User: How does this 85-residue minibinder sit on its target, the human UPF0696 protein C11orf68?

Target: EDGFTAEHLAAEAMAADMDPWLVFDARTTPATELDAWLAKYPPSQVTRYGDPGSPNSEPVGWIAVYGQGYSPNSGDVQGLQAAWEALQTSGRPITPGTLRQLAITHHVLSGKWLMHLAPGFKLDHAWAGIARAVVEGQLQVAKVSPRAKEGGRQVICVYTDDFTDRLGVLEADSAIRAAGIKCLLTYKPDVYTYLGIYRANRWHLCPTLYESRFQLGGSARGSRVLDRANNVELT

Starting binder: SPEEIREEIEELLEKAEELLEEAEKLFKEGVDPRKAKELLMEVFKLLWEALRLALKLGNRELLERAYELIRRAWELLLKLRELLK

Predicted starting complex, target first:
Amino acid sequence: EDGFTAEHLAAEAMAADMDPWLVFDARTTPATELDAWLAKYPPSQVTRYGDPGSPNSEPVGWIAVYGQGYSPNSGDVQGLQAAWEALQTSGRPITPGTLRQLAITHHVLSGKWLMHLAPGFKLDHAWAGIARAVVEGQLQVAKVSPRAKEGGRQVICVYTDDFTDRLGVLEADSAIRAAGIKCLLTYKPDVYTYLGIYRANRWHLCPTLYESRFQLGGSARGSRVLDRANNVELT
Amino acid sequence: SPEEIREEIEELLEKAEELLEEAEKLFKEGVDPRKAKELLMEVFKLLWEALRLALKLGNRELLERAYELIRRAWELLLKLRELLK
Repeated sequence: EDGFTAEHLAAEAMAADMDPWLVFDARTTPATELDAWLAKYPPSQVTRYGDPGSPNSEPVGWIAVYGQGYSPNSGDVQGLQAAWEALQTSGRPITPGTLRQLAITHHVLSGKWLMHLAPGFKLDHAWAGIARAVVEGQLQVAKVSPRAKEGGRQVICVYTDDFTDRLGVLEADSAIRAAGIKCLLTYKPDVYTYLGIYRANRWHLCPTLYESRFQLGGSARGSRVLDRANNVELT
Repeated sequence: SPEEIREEIEELLEKAEELLEEAEKLFKEGVDPRKAKELLMEVFKLLWEALRLALKLGNRELLERAYELIRRAWELLLKLRELLK
């Protein structure tokens, strides 16, 4: 294994943040316009750099949907970075609890459920379900990557505003399942993203906090959720 | 050979540092932040390869040099994100 695939993807994702986004914003756009927008910009056809024949002529970093209650709040990212620098030189142990406390102190509390799907109908259908859930108020904000030139899996990110609020994270998982999503979901707090801490990090931290597996018939939620850091089932 | 791997790592790190310094200069001057972003993506490609080889070789000095450049590169990437987002 390459060992740094996640790091390459993370840097590319951060770079995509800096390109234009295609956004359906329910705060300013009527819900009745959503289906037309979804038909115009299916994620399997929107291209990263505006390929001929695609619906976009300009680069697109992300396709996103903002719910009625979405309130952007990145927290104190600059203060987080400064505290992280100081911590690394302090001699104190760096643990998951350390990262959690940094996130709390600096209000960098957002996180996201992630799913990876190949381009095509299944991806476009899953995205449409998620987008409707956001506009209907069951989820707050989601984004999906555009189609890359090389092909390969695309990612849908479904955000929650506080990874320390386990009920809120579980509610988002339930809303994703109610939208018909049956694939594996993993949950990553944004604090790890902002600090550049991915799978092959020098502190052996695990950036995946939760894992959700679809479960038919056994649970009202439709899934089984594990806390990967503590090896504890949350459902 | 171990010596050939060490030389390759050193070449990767030297080139990565040159591109990083150029990207840092472009950002500081405010001239071409999109070019700085492009340079940073190349910097990361070089640094991940250098780190992979340095881990394989087990050379502590080269590992620490790679990690320091990665830290600088990531810091600049975040600054560019805040500027361009």

Expert: All structures and binding effects here are computed, not measured. The binder's second helix lays M41, F44 and W48 along the target's F4–A15 stretch, while R34 and K37 form salt bridges with target D19. From the third helix, W74 nestles among target A10, A11, M14 and Y198, and R81 pairs with target D17. This design is the first baseline.

User: What does F44→M/L55→E do?

Expert: The pair is predicted to be deleterious. In helix 2, methionine keeps phenylalanine's contact with target A11, but glutamate loses leucine's contact with target F4. Either substitution could be responsible, and neither is kept.

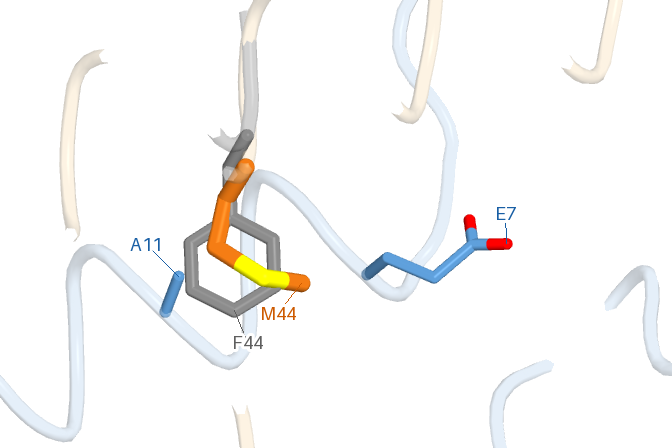
F44→M near target E7 and A11, with the old side chain gray, the new orange and target residues blue. In every panel, a dashed line is a polar contact in that particular model; some don't hold up in repeat predictions, and the text doesn't count them.

User: And K37→R/L78→V?

Expert: This design is predicted to bind more tightly and becomes the baseline. R37 keeps the salt bridge to target D19 and adds a hydrogen bond to the backbone of target A15, plausibly because arginine offers more donors. In helix 3, V78 touches target Q81 and Y194 as leucine does. The trial doesn't separate their contributions.

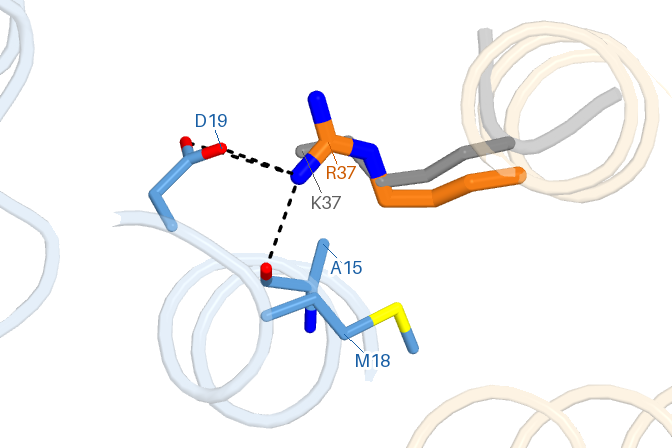
K37→R beside target A15, M18 and D19.

User: What about Y67→W/E75→Q?

Expert: Predicted binding is weaker, so the baseline stands. In helix 3, either ring at 67 rests against target R202. Q75 replaces a like-charge pairing with target E85 by a hydrogen bond, which looks favorable, but binder E64 loses its salt bridge to target R202, possibly offsetting that.

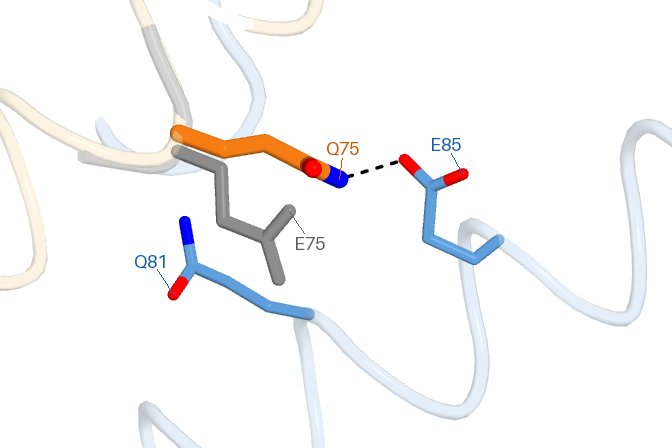
E75→Q with target Q81 and E85.

User: How does W48→Y/K85→Y fare?

Expert: It is predicted to be strongly deleterious and is dropped. W48 spans target F4, E7, H8 and A11, while the binder's terminal K85 only grazes the target. The variant cannot be placed reliably, so its contacts are unknown. Losing the broad indole may matter, but so may changing the terminus.

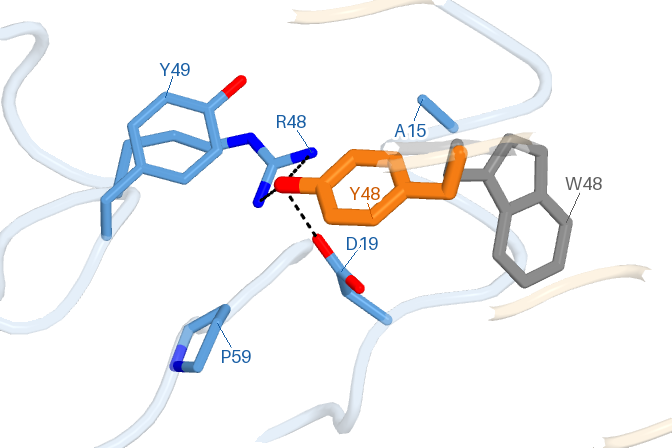
W48→Y, with the old binder overlaid on the new pose, near target A15, D19, R48, Y49 and P59.

User: What happens with L19→K/I70→V/E75→Q?

Expert: The set is predicted to be slightly beneficial and is carried forward. Binder positions 19, in helix 1, and 70, in helix 3, make no lasting target contact before or after. Q75 lies against target E85, presumably easing charge repulsion, and binder W48 gains a hydrogen bond to target H8.

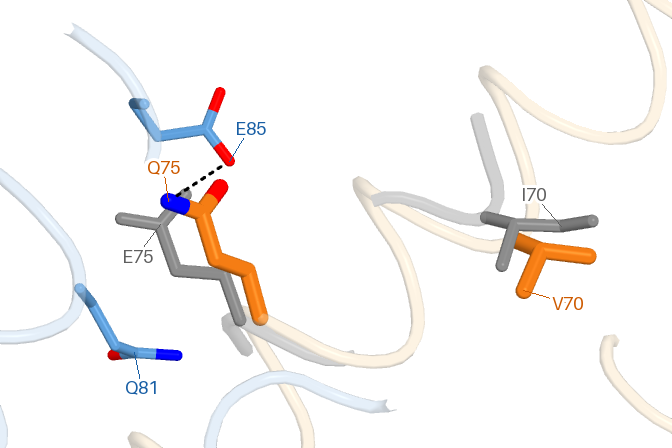
E75→Q and I70→V, shown with target Q81 and E85.

User: And K79→R alone?

Expert: It is predicted to bind slightly more weakly and is set aside. Either side chain just brushes target Q81 from helix 3. Elsewhere, binder K45's contact and W48's hydrogen bond with target H8 disappear, though the local contacts don't show why.

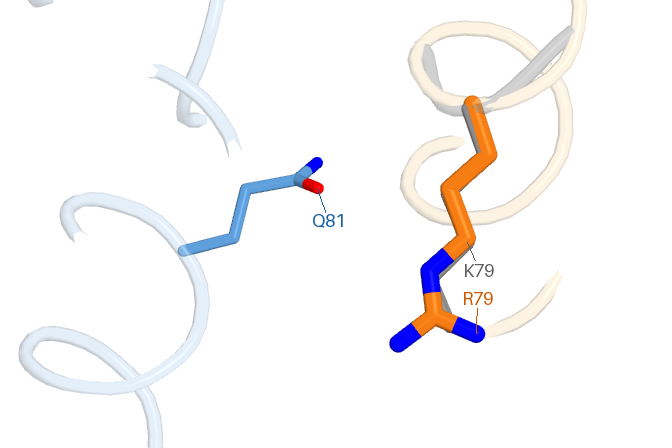
K79→R near target Q81.

User: What does Y67→W do by itself?

Expert: It is predicted to be neutral, leaving the baseline unchanged. Tyrosine has no persistent partner here, whereas tryptophan reaches target F4 and A200. Extra contact need not mean tighter predicted binding.

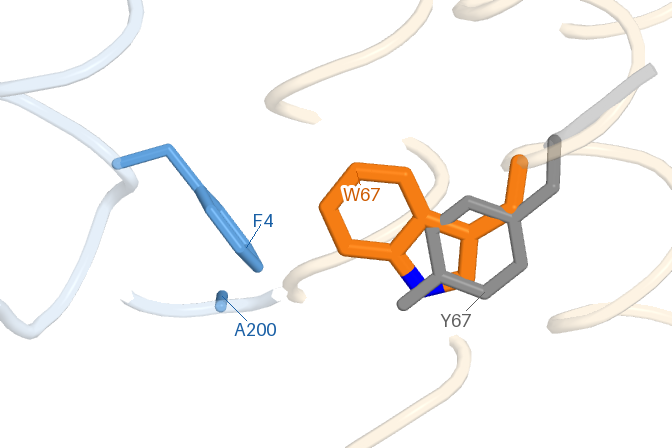
Y67→W with target F4 and A200.

User: And K85→N?

Expert: Predicted binding is far weaker, so lysine stays. The binder's terminal residue merely shifts from skimming target S74 to skimming D17. Binder R81 loses its hydrogen bond to target Y194, but the contacts hardly explain so large an effect.

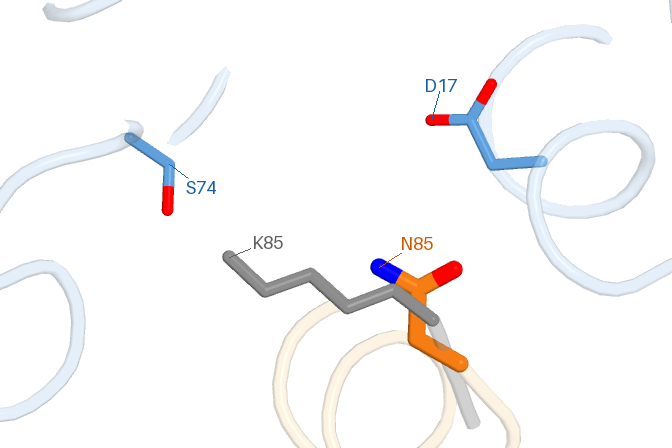
K85→N near target D17 and S74.

User: What about Y67→W/V78→L?

Expert: Together they are predicted to be slightly beneficial, and both enter the baseline. W67 meets target F4 and R202, while the longer L78 adds target V77 to Q81 and Y194. Since Y67→W alone is neutral, leucine seems to help, at least alongside tryptophan.

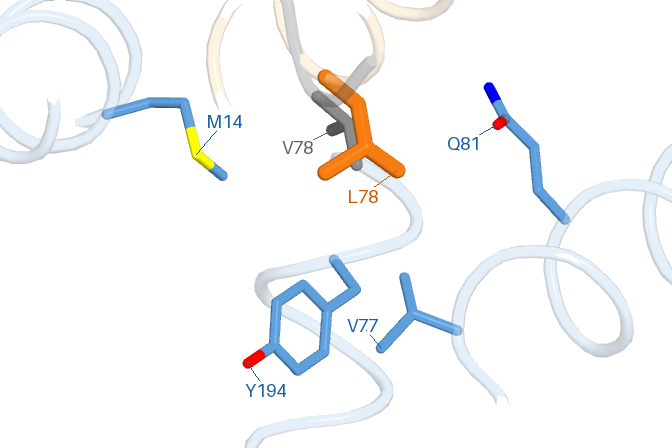
V78→L among target M14, V77, Q81 and Y194.

User: How about L51→E/L78→F/L80→Y/R81→M?

Expert: This is predicted to be severely deleterious and is discarded, with no dependable binding arrangement emerging. In the baseline, L51 touches target F4, L78 target Y194 and L80 target M18, while R81 pairs with target D17. Adding charge beside a phenyl ring, enlarging two leucines and removing a salt bridge could each contribute.

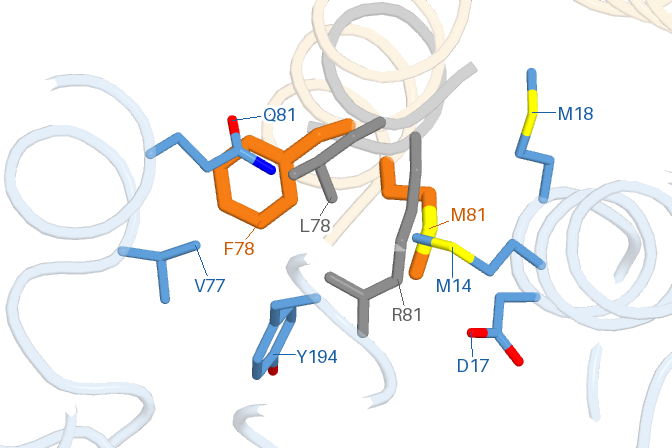
R81→M and L78→F with target M14, D17, M18, V77, Q81 and Y194.

User: And L26→K/L55→E/E64→D/Q75→M/K79→R?

Expert: Slightly tighter binding is predicted, making this the baseline. M75 keeps contact with target E85 and adds Q81, while R79 now forms a salt bridge with that glutamate. E55 touches target F4 as leucine does, and binder positions 26 and 64 remain without stable partners. K79→R and L55→E both appear in earlier losing trials, so context may matter.

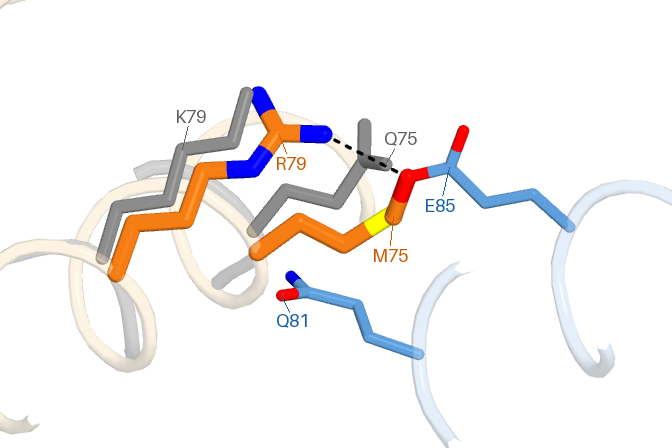
Q75→M and K79→R beside target Q81 and E85.

User: What does K45→L/R71→Q/L78→V do?

Expert: It is predicted to be slightly beneficial, and all three are kept. In helix 3, R71 hardly reaches the target, whereas Q71 hydrogen-bonds to target W84 and the L195 backbone and touches W203. A shorter, neutral amide may fit better there, though it isn't tested alone. L45 retains the contact with target H8, and V78 gives up target V77.

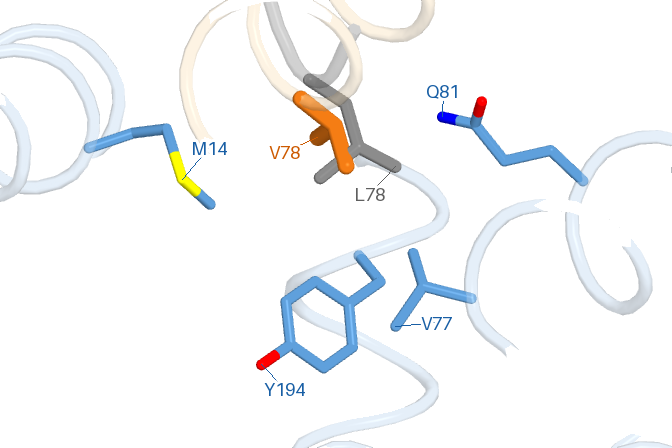
L78→V among target M14, V77, Q81 and Y194.

User: And M41→L/L45→K/M75→Q?

Expert: This variant is predicted to bind more weakly and is not adopted. L41 adds target A15, and K45 still meets target H8. Q75 hydrogen-bonds to target Q81 but loses methionine's packing against target Q81, W84 and L195. That lost, largely nonpolar contact is one plausible cause.

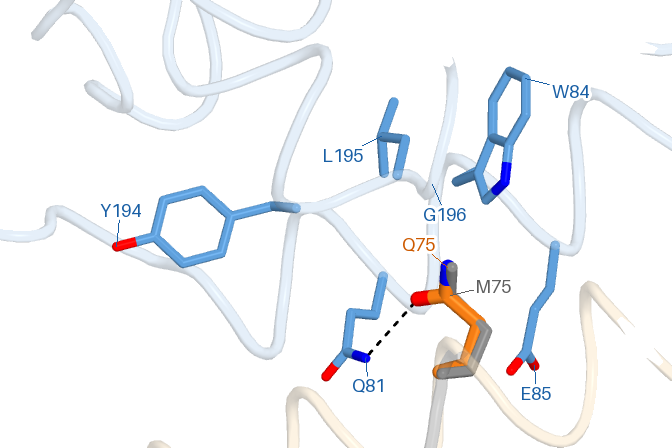
M75→Q with target Q81, W84, E85 and L195.

User: What about W74→I?

Expert: The substitution is predicted to be strongly deleterious, so tryptophan remains. Isoleucine still touches target A11, G196 and Y198, but loses A10, M14 and the hydrogen bond to the T193 backbone. The pocket appears to need the indole's size, its NH donor or both.

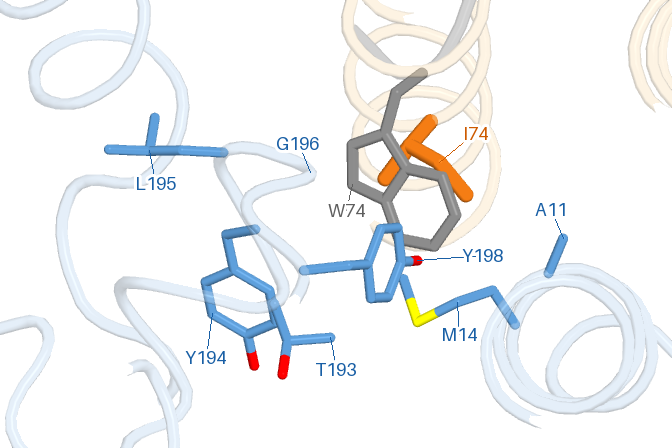
W74→I amid target A11, M14, T193, G196 and Y198.

User: And L84→Y?

Expert: It is predicted to bind slightly more tightly and joins the baseline. At the end of helix 3, tyrosine makes less contact with target M18 than leucine does. Binder L77 and R81 also leave that methionine, gaining packing with target A15 and Y194 respectively, so the benefit may be indirect.

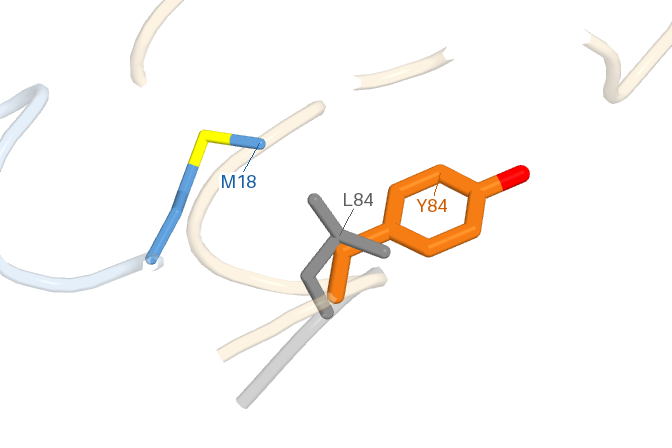
L84→Y near target M18.

User: Which design is best overall?

Expert: That latest baseline, which is predicted to bind far more tightly than the start, with a confidently modelled interface. It carries L19→K/L26→K/K37→R/K45→L/L55→E/E64→D/Y67→W/I70→V/R71→Q/E75→M/L78→V/K79→R/L84→Y.

Final binder: SPEEIREEIEELLEKAEEKLEEAEKKFKEGVDPRKARELLMEVFLLLWEALRLAEKLGNRELLDRAWELVQRAWMLLVRLRELYK

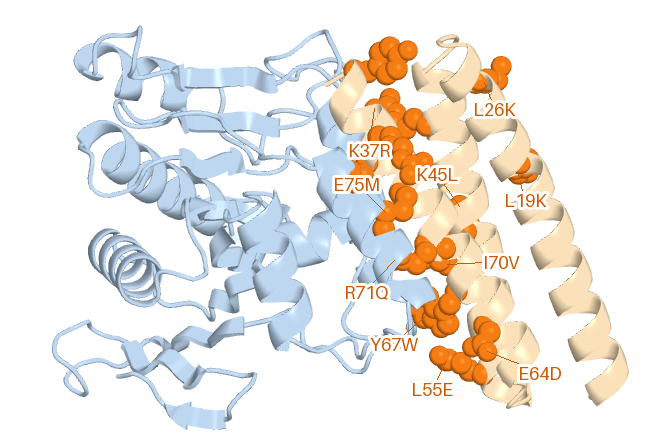
The final complex, with the target pale blue, the binder pale orange and side chains that differ from the start as orange spheres.

User: What does this target want from a binder?

Expert: The predictions favor W74 in the pocket lined by target A11, M14 and Y198, with W48 covering target F4 and H8 and nonpolar side chains at binder 41, 44, 51, 77 and 80. Around them, they favor arginines at 37, 79 and 81 facing target D19, E85 and D17 respectively, plus glutamine at binder 71, methionine at 75 and valine or leucine at 78. Most of these preferences rest on contacts or grouped substitutions.

The clearest things to avoid are W74→I and, for unclear reasons, K85→N. The predictions also disfavor the combinations that replace W48, or that remove R81 while adding charge and bulk at nonpolar contacts.